Tuning a minibinder against hydrogenase 3 maturation protease

The starting design is a helical, 75-residue minibinder that lays its second and third helices against the hydrogenase 3 maturation protease from Methanocorpusculaceae. All structures and outcomes here are computed, not measured, with each change in binding reflecting how a structure prediction model rates that variant's interface.

Target sequence: MSIVLLGIGNPLHADDGAGPKLAYMLAGTPGVTAFNCGTAPENFTGLVRKLEHDLLIIADAADMGLAPGSIRVIPPEKIRDTSIGTHTLPLYHLVDFLAEPSRKIVVIGIQPASLDWTENLSEQVESVLNELKVMIAENTLLKIPVL

Starting binder: HKTEEEKEELEEEMEEILEELGEKYSDNLVEGIEQILRQKLDSFKSPEELREYAEENFEEMYEDYKEYLEEKLNQ

The predicted pose of the binder on its target:
């Protein structure tokens, strides 16, 4: 299993930095190539297409109406909801552009506790990112509930 | 069996390549490219091989997504 991860978000706004932080935490993980996309994941589509991988993970903070620090796989029918989008472009367009028969795409939403102007993650989000790193490294993503 | 000198030459060439790419790509994208190059660094037999790899894979990454999106929104 080879995995590419796109971590999306703004590290200057607390838990909106969850995706970029996750990408950083995955550095050096065997079988995983993770990118800090910041708020412009569209700049990484060329890299994604040049890398061989079986699974593309897109990780972003998302208001899912859940307890802070909750994580969910966001199913395709809910990706079209524009309230769960990228910071620049709607996420469903990015997913559609990158879709291929040989590549599975999983979108993981991370419920923020705080979006304050700080580089610090909330304790809830930091804790769940530690769990998510392990799940990605061990290929146990089926443990993540679907939204 | 790379010597320390051979490893240093590869590191220097990688740094030059990344500086050149930084003139046209965002910092976040260059950091992603550096991650890929560092994972493969020991596999290159020479600075020339490293540069060839980088030129083949990263010098002309076009933004096809913006074109795709314009086509979808104009339908």
């Amino acid at each position: 299993m080879s995995i590419v991860l796109l971590g999306i978000g703004n590290p200057l706004h607390a838990d909106d930095g969850a995706g970029p932080k996750l990408a950083y935490m995955l550095a050096g993980t065997p079988g995983v190539t993770a990118f800090n996309c910041g708020t412009a994941p569209e700049n990484f589509t060329g890299l994604v297409r040049k890398l061989e991988h079986d699974l593309l993970i897109i990780a972003d903070a998302a208001d899912m109406g859940l307890a802070p620090g909750s994580i969910r796989v966001i199913p395709p029918e809910k990706i079209r909801d524009t309230s769960i989008g990228t910071h620049t472009l709607p996420l469903y367009h990015l997913v559609d552009f990158l879709a291929e028969p040989s590549r599975k795409i999983v979108v993981i939403g991370i419920q923020p506790a705080s979006l304050d102007w700080t580089e610090n993650l909330s304790e809830q989000v930091e804790s769940v990112l530690n769990e998510l790193k392990v799940m990605i490294a061990e290929n146990t993503l089926l443990k993540i509930p679907v939204l | 069996h790379k010597t320390e000198e051979e490893k240093e030459e590869l590191e220097e060439e990688m740094e030059e390549i990344l500086e050149e790419l930084g003139e046209k790509y965002s910092d976040n994208l260059v950091e992603g490219i550096e991650q890929i190059l560092r994972q493969k660094l020991d596999s290159f037999k020479s600075p020339e091989e490293l540069r060839e790899y980088a030129e083949e894979n990263f010098e002309e990454m076009y933004e096809d997504y913006k074109e795709y999106l314009e086509e979808k929104l104009n339908q």

On binder helix 2, Asn28, Leu29, Ile33 and Ile36 cover a hydrophobic patch formed by target Phe35, Phe44, Leu47 and Leu51. On helix 3, Phe58 and Met61 also meet target Leu47, while binder Asp64, Tyr65, Tyr68 and Leu69 sit over a second patch around target Leu89, His93, Leu94 and Phe97. Each mutant carries substitutions in the binder, made on the current lead and judged against it.

The first mutant, Leu29→Ala/Ile36→Phe/Tyr68→Phe, ranks far worse than the start. It shortens a side chain lying against target Phe44 and Leu47, adds bulk beside target Phe35, and removes the hydroxyl available to bond with target Asp96. Any of these could matter, but the model cannot place the binder reliably.

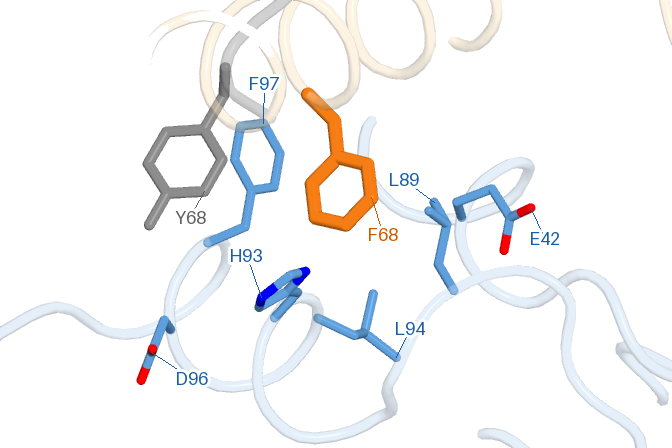
Tyr68→Phe beside target His93, Asp96 and Phe97, with the old side chain gray, the new one orange and target residues blue. These views use one predicted model apiece and draw its polar contacts as dashes; some don't hold up in repeat predictions, and the text doesn't count them.

Gln39→Ile, on helix 2, is predicted to be advantageous and becomes the current lead. The glutamine only grazes target Thr33, and the isoleucine brushes Leu51 as well. A nonpolar side chain plausibly suits this edge of the hydrophobic patch, though the benefit may be indirect: binder Asn28 gains a hydrogen bond to the backbone of target Cys37, and binder Asn57 settles against target Lys50.

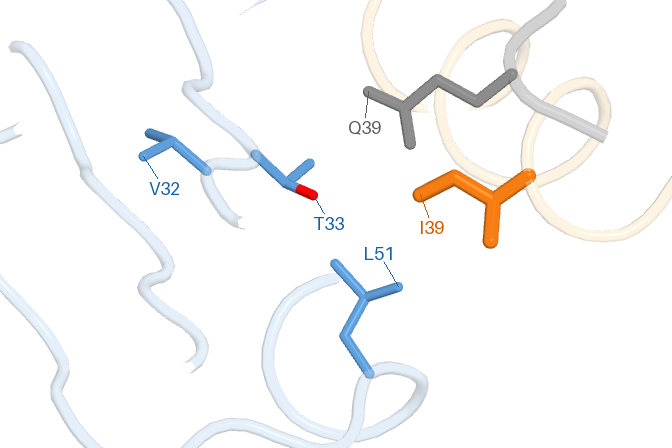
Gln39→Ile with target Val32, Thr33 and Leu51.

Lys72→Tyr, near the end of helix 3, ranks worse. The lysine skims target His93 and Asp96, whereas the tyrosine rests against His93. Losing a positive charge near the aspartate might offset the added packing in this pose, but the contacts give no clear explanation.

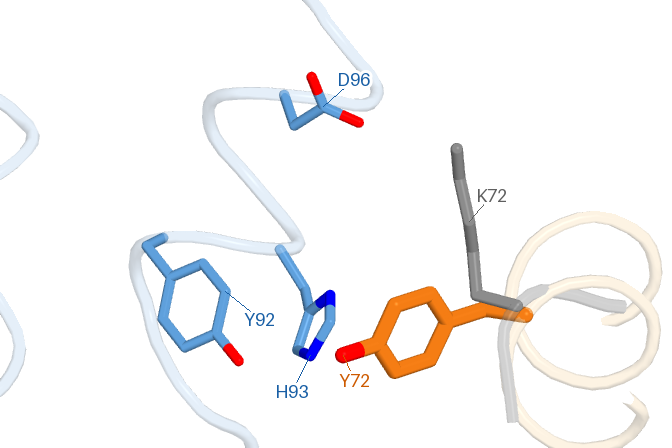
Lys72→Tyr with target Tyr92, His93 and Asp96.

Tyr65→Val is predicted to be severely damaging. In the current lead, this tyrosine spans target Glu42, Leu89, His93, Leu94 and Phe97 and hydrogen-bonds to the Leu94 backbone. The mutant has no dependable pose, probably because a short, branched valine offers neither the reach nor a polar group to engage that surface.

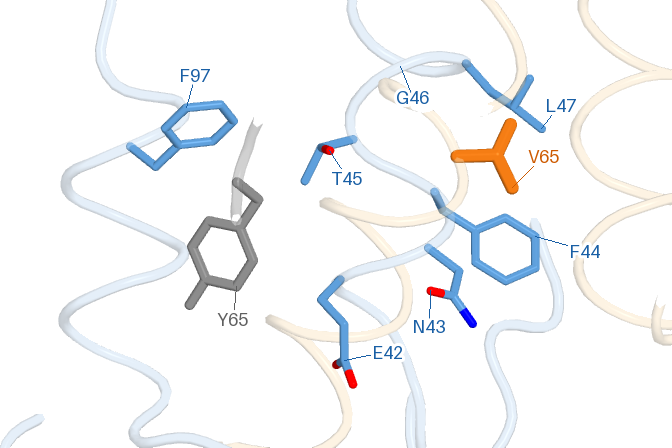
Tyr65→Val, overlaid on the earlier pose, near target Glu42, Thr45 and Phe97.

With Ile36→His, the design ranks far worse. The isoleucine nestles among target Phe35, Leu47 and Leu51; the histidine keeps both leucines but trades Phe35 for Lys50. In this background the flat, polar ring seems to sit away from the phenylalanine, which may leave the hydrophobic patch poorly covered.

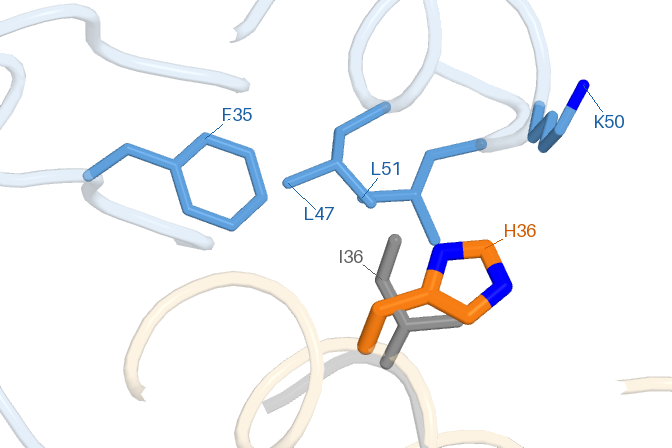
Ile36→His with target Phe35, Leu47, Lys50 and Leu51.

Glu48→Lys/Tyr68→Phe/Lys72→Tyr also ranks far worse, and its placement is uncertain. Binder Glu48 has no lasting target contact to lose, while phenylalanine at 68 cannot keep the side-chain hydrogen bond to target Asp96. Binder Tyr72 is already unfavorable alone in this background, so the blame cannot be pinned on that bond.

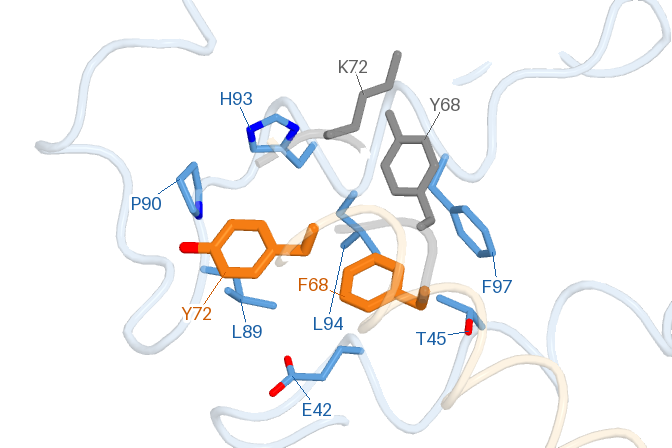
Tyr68→Phe/Lys72→Tyr, overlaid on the earlier pose, near target Leu89, His93 and Phe97.

Glu31→Gln, on helix 2, is predicted to be tolerated, ranking about level with the current lead, and is not carried forward. The glutamate hydrogen-bonds to target Tyr24, while the glutamine finds no regular partner. The bond from binder Asn28 to the target Cys37 backbone goes too, suggesting that neither bond is essential.

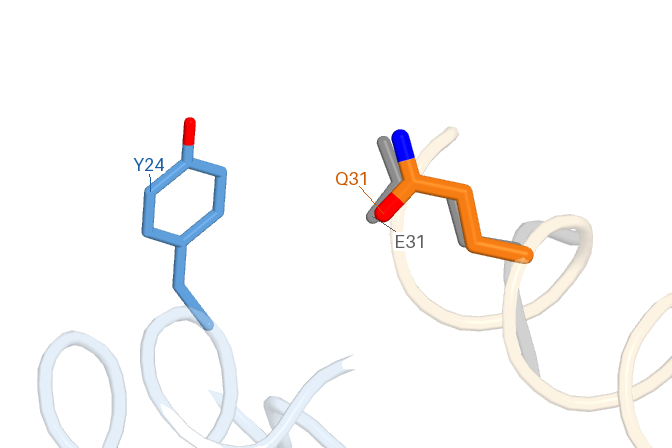
Glu31→Gln with target Tyr24.

Asn28→Gln ranks worse. The asparagine hydrogen-bonds to the backbone of target Asn36 and Cys37 and lies against Asn36 and Phe44. Glutamine keeps only the packing with Asn36. The amide chemistry is the same, so the extra methylene probably carries it out of position.

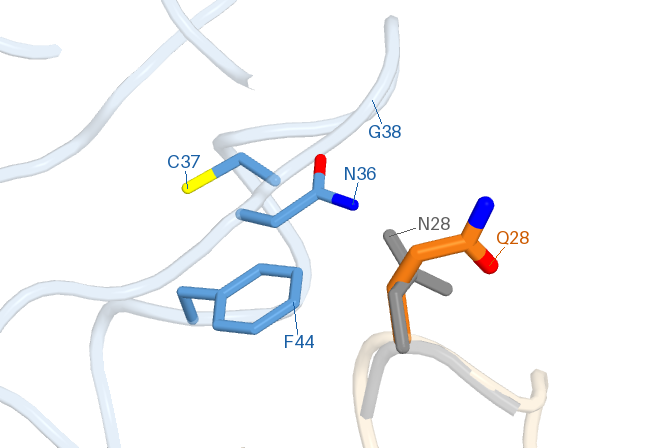
Asn28→Gln with target Asn36, Cys37, Gly38 and Phe44.

Leu29→Tyr/Phe58→Gln/Tyr68→Phe is predicted to be highly damaging. In the current lead, Leu29 touches target Asn43, Phe44 and Leu47, and binder Phe58 meets target Leu47 and Lys50. The mutant makes both side chains more polar and removes the hydroxyl at 68. Disturbed packing around Leu47 is a reasonable guess, but there is no trustworthy pose to check it against.

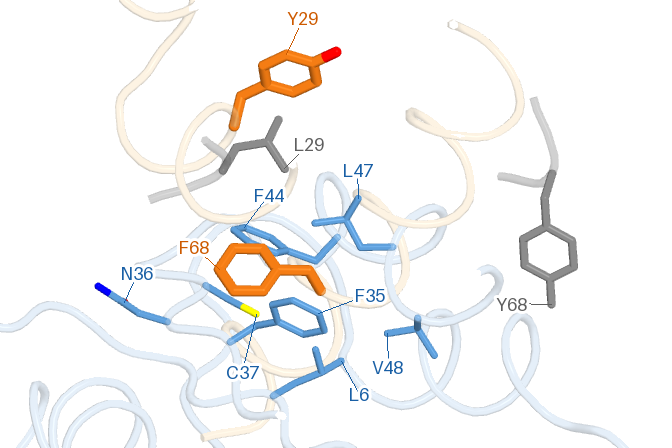
Leu29→Tyr/Tyr68→Phe, overlaid on the earlier pose, with target Phe35, Phe44 and Leu47.

The mutant Asn28→Leu/Asn57→Trp/Phe58→Trp ranks worse. Leucine at 28 still touches target Asn36 but has no amide to bond with the target backbone. Tryptophan at 57 lies on target Leu47 and Lys50, giving up the asparagine's hydrogen bond to that lysine, and tryptophan at 58 loses steady contact altogether. The larger rings apparently do not repay these losses, whose separate costs are unknown.

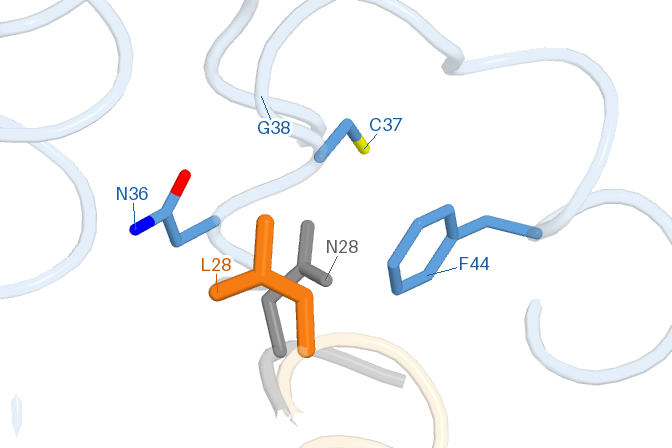
Asn28→Leu with target Asn36, Cys37, Gly38 and Phe44.

For Asn28→Met/Gln35→Val/Asp64→Ser, the ranking is far worse and the binding mode is unresolved. Binder Asn28 and Gln35 both hydrogen-bond to the target backbone, along the stretch from Ala34 to Cys37, and neither replacement side chain can do so. Serine also shortens the residue resting on target Phe97. Removing both amides may loosen helix 2, although the three effects cannot be separated.

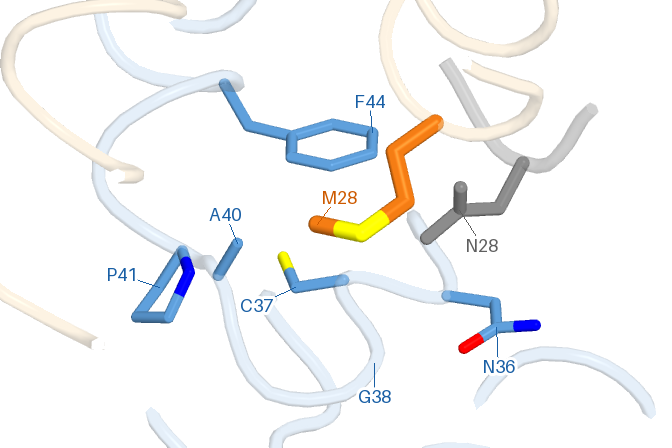
Asn28→Met, overlaid on the earlier pose, near target Asn36, Cys37 and Phe44.

Asp64→Thr/Tyr65→Lys/Lys72→Tyr is predicted to be advantageous, and all three join Ile39 in the current lead. The binder shifts on the target. Where the aspartate meets only target Phe97, threonine also reaches Thr45, Gly46 and Arg49. Lysine at 65 leaves the second hydrophobic patch to lie along target Glu42 and hydrogen-bond to Asn43, with its backbone bonding to Thr45; a positive charge plausibly suits the glutamate. Binder Tyr72 now covers target Leu89, Pro90 and His93, and its backbone bonds to His93, while binder Tyr68 loses its bond to target Asp96. Tyrosine at 72 ranks worse alone, so its value seems to depend on this new arrangement.

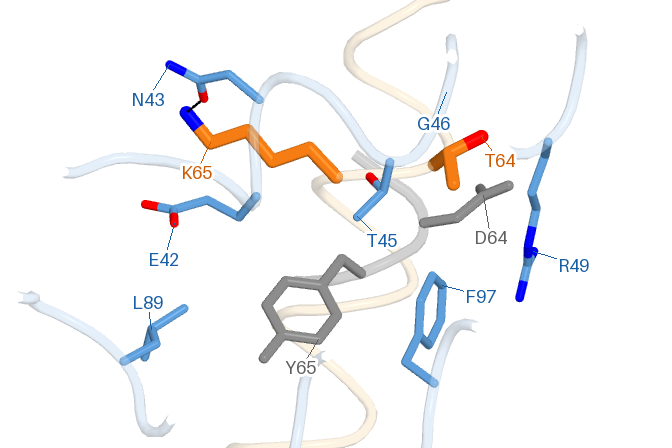
Asp64→Thr/Tyr65→Lys with target Glu42, Asn43, Thr45, Arg49 and Phe97.

Ile36→His, made on this lead, ranks far worse. The histidine hydrogen-bonds to target Thr33 and stays against Leu51, but lacks the isoleucine's contacts with Phe35 and Leu47. Binder Gln35 also loses its bond to the target Ala34 backbone. A polar contact at the edge appears to be a poor exchange for covering the patch.

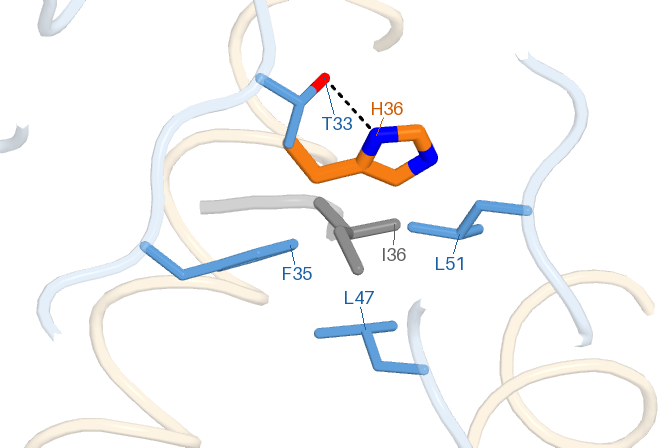
Ile36→His with target Thr33, Phe35, Leu47 and Leu51.

Ile36→Val/Met61→Tyr/Glu71→Lys is predicted to be strongly damaging. The shorter valine retains target Leu47 and Leu51 but misses Phe35. Tyrosine at 61 stays over target Gly46 and Leu47 and bonds to the Leu47 backbone, yet drops the methionine's contact with Lys50. At 71, a glutamate resting on target Phe97 gives way to a lysine that only skims Asp96 and Phe97. Each position gives up some packing, so each may contribute.

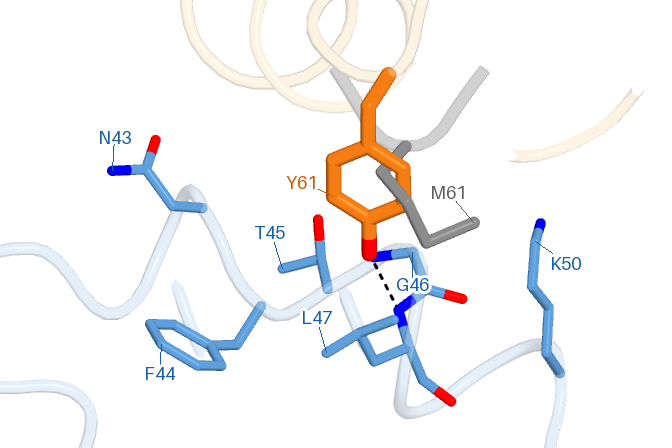
Met61→Tyr with target Gly46, Leu47 and Lys50.

Ser26→Asp/Ile36→His/Tyr68→Phe ranks much worse. Position 26, in a binder loop, just grazes target Asn43 either way. Phenylalanine at 68 preserves most of the tyrosine's contacts, apart from target Leu89. Histidine at 36 keeps only target Leu47, and binder Asn28 and Leu29 come away from target Phe44. The larger changes are on helix 2, making a poor fit there the likelier cause.

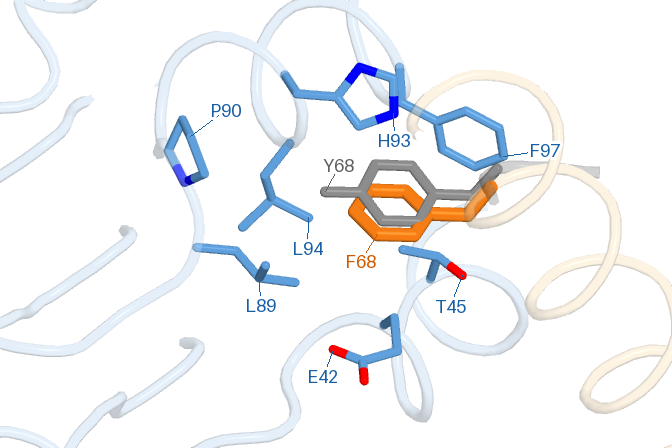
Tyr68→Phe with target Glu42, Leu89, His93, Leu94 and Phe97.

Gly32→Ala/Ile36→His/Asn57→Thr ranks better and becomes the current lead. Glycine at 32 hardly reaches target Phe35, whereas alanine sits against Asn43 and Phe44, and alanine generally favors a helix too. This time histidine keeps all of the isoleucine's partners: target Phe35, Leu47 and Leu51. Threonine at 57 firms up a glancing contact with target Lys50, and binder Gln35 bonds to the target Asn36 backbone, although binder Leu29 leaves target Phe44 and Leu47. Since histidine alone ranks far worse on the same parent, one or both companions presumably help seat it.

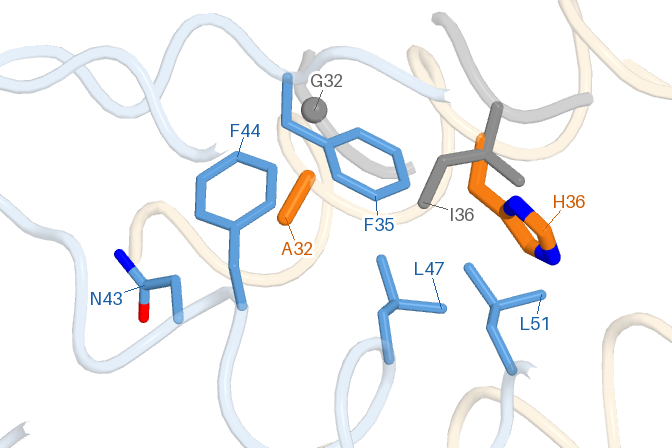
Gly32→Ala/Ile36→His, with the old binder overlaid on the new pose, beside target Phe35, Asn43, Phe44, Leu47 and Leu51.

Glu11→Leu/Tyr68→Phe/Glu71→Lys leaves the ranking essentially unchanged, so the current lead stays. Position 11, on helix 1, has no consistent target contact with either side chain. Phenylalanine at 68 still covers target Glu42, His93, Leu94 and Phe97, suggesting that the ring matters more than the hydroxyl in this pose. Lysine at 71 loosens the contact with Phe97, perhaps offset by new bonds from binder Tyr72 to target Asp96 and the Phe97 backbone.

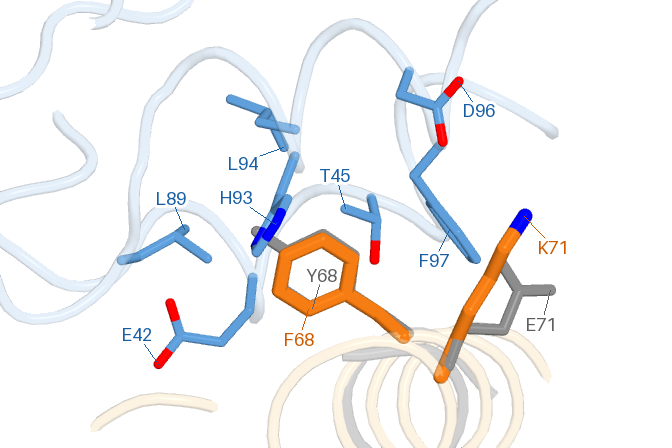
Tyr68→Phe/Glu71→Lys with target Glu42, His93, Asp96 and Phe97.

Met61→Phe is predicted to be damaging. The ring keeps the methionine's contacts with target Gly46 and Leu47 and adds Lys50, but binder His36 loses target Leu51. A rigid aromatic may fit less easily against this target helix than flexible methionine, disturbing the packing nearby.

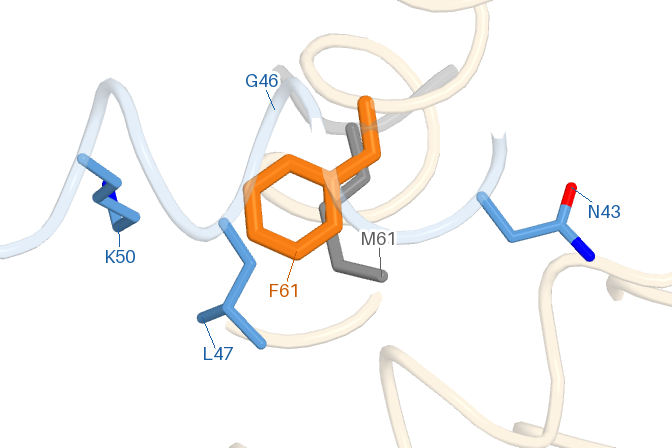
Met61→Phe with target Asn43, Gly46, Leu47 and Lys50.

The best design overall carries Gly32→Ala/Ile36→His/Gln39→Ile/Asn57→Thr/Asp64→Thr/Tyr65→Lys/Lys72→Tyr. It ranks far better than the start, and its interface is predicted with confidence.

Final binder: HKTEEEKEELEEEMEEILEELGEKYSDNLVEAIEQHLRIKLDSFKSPEELREYAEETFEEMYETKKEYLEEYLNQ

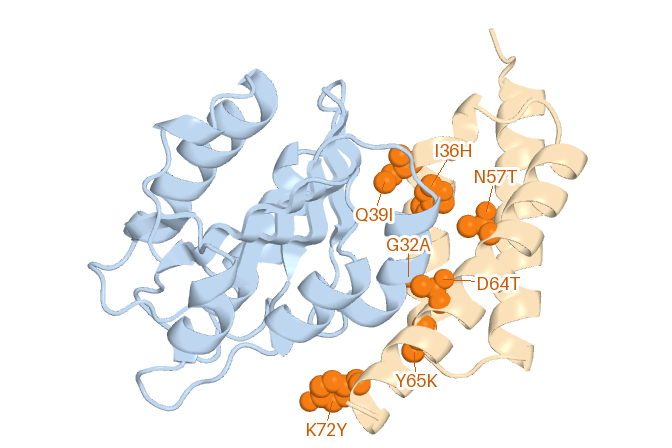
The final complex, with the target pale blue, the binder pale orange and side chains that differ from the start as orange spheres.

Against this target, the predictions favor a binder that covers both hydrophobic patches. On helix 2, position 36 should reach target Phe35, Leu47 and Leu51 together, as isoleucine does and as histidine does only when accompanied by binder Ala32 and Thr57. Nonpolar Ile39 extends that cover, and the amide of Gln35 bonds to the target backbone. Asparagine is preferred to glutamine at binder position 28, at least in the earlier pose.

On helix 3, they favor flexible Met61 over target Gly46 and Leu47, an aromatic ring at 68 against target His93, Leu94 and Phe97, and binder Thr64, Lys65 and Tyr72 as a set. In the final model, binder Glu60 and Glu67 also form salt bridges with target Lys50 and Arg49, respectively, though no mutant tests them. The predictions argue against aromatic bulk at 61, a short valine at 65, and substitutions at 36 that abandon target Phe35. They also caution against introducing binder His36 or Tyr72 alone, since each belongs to a better design only in combination.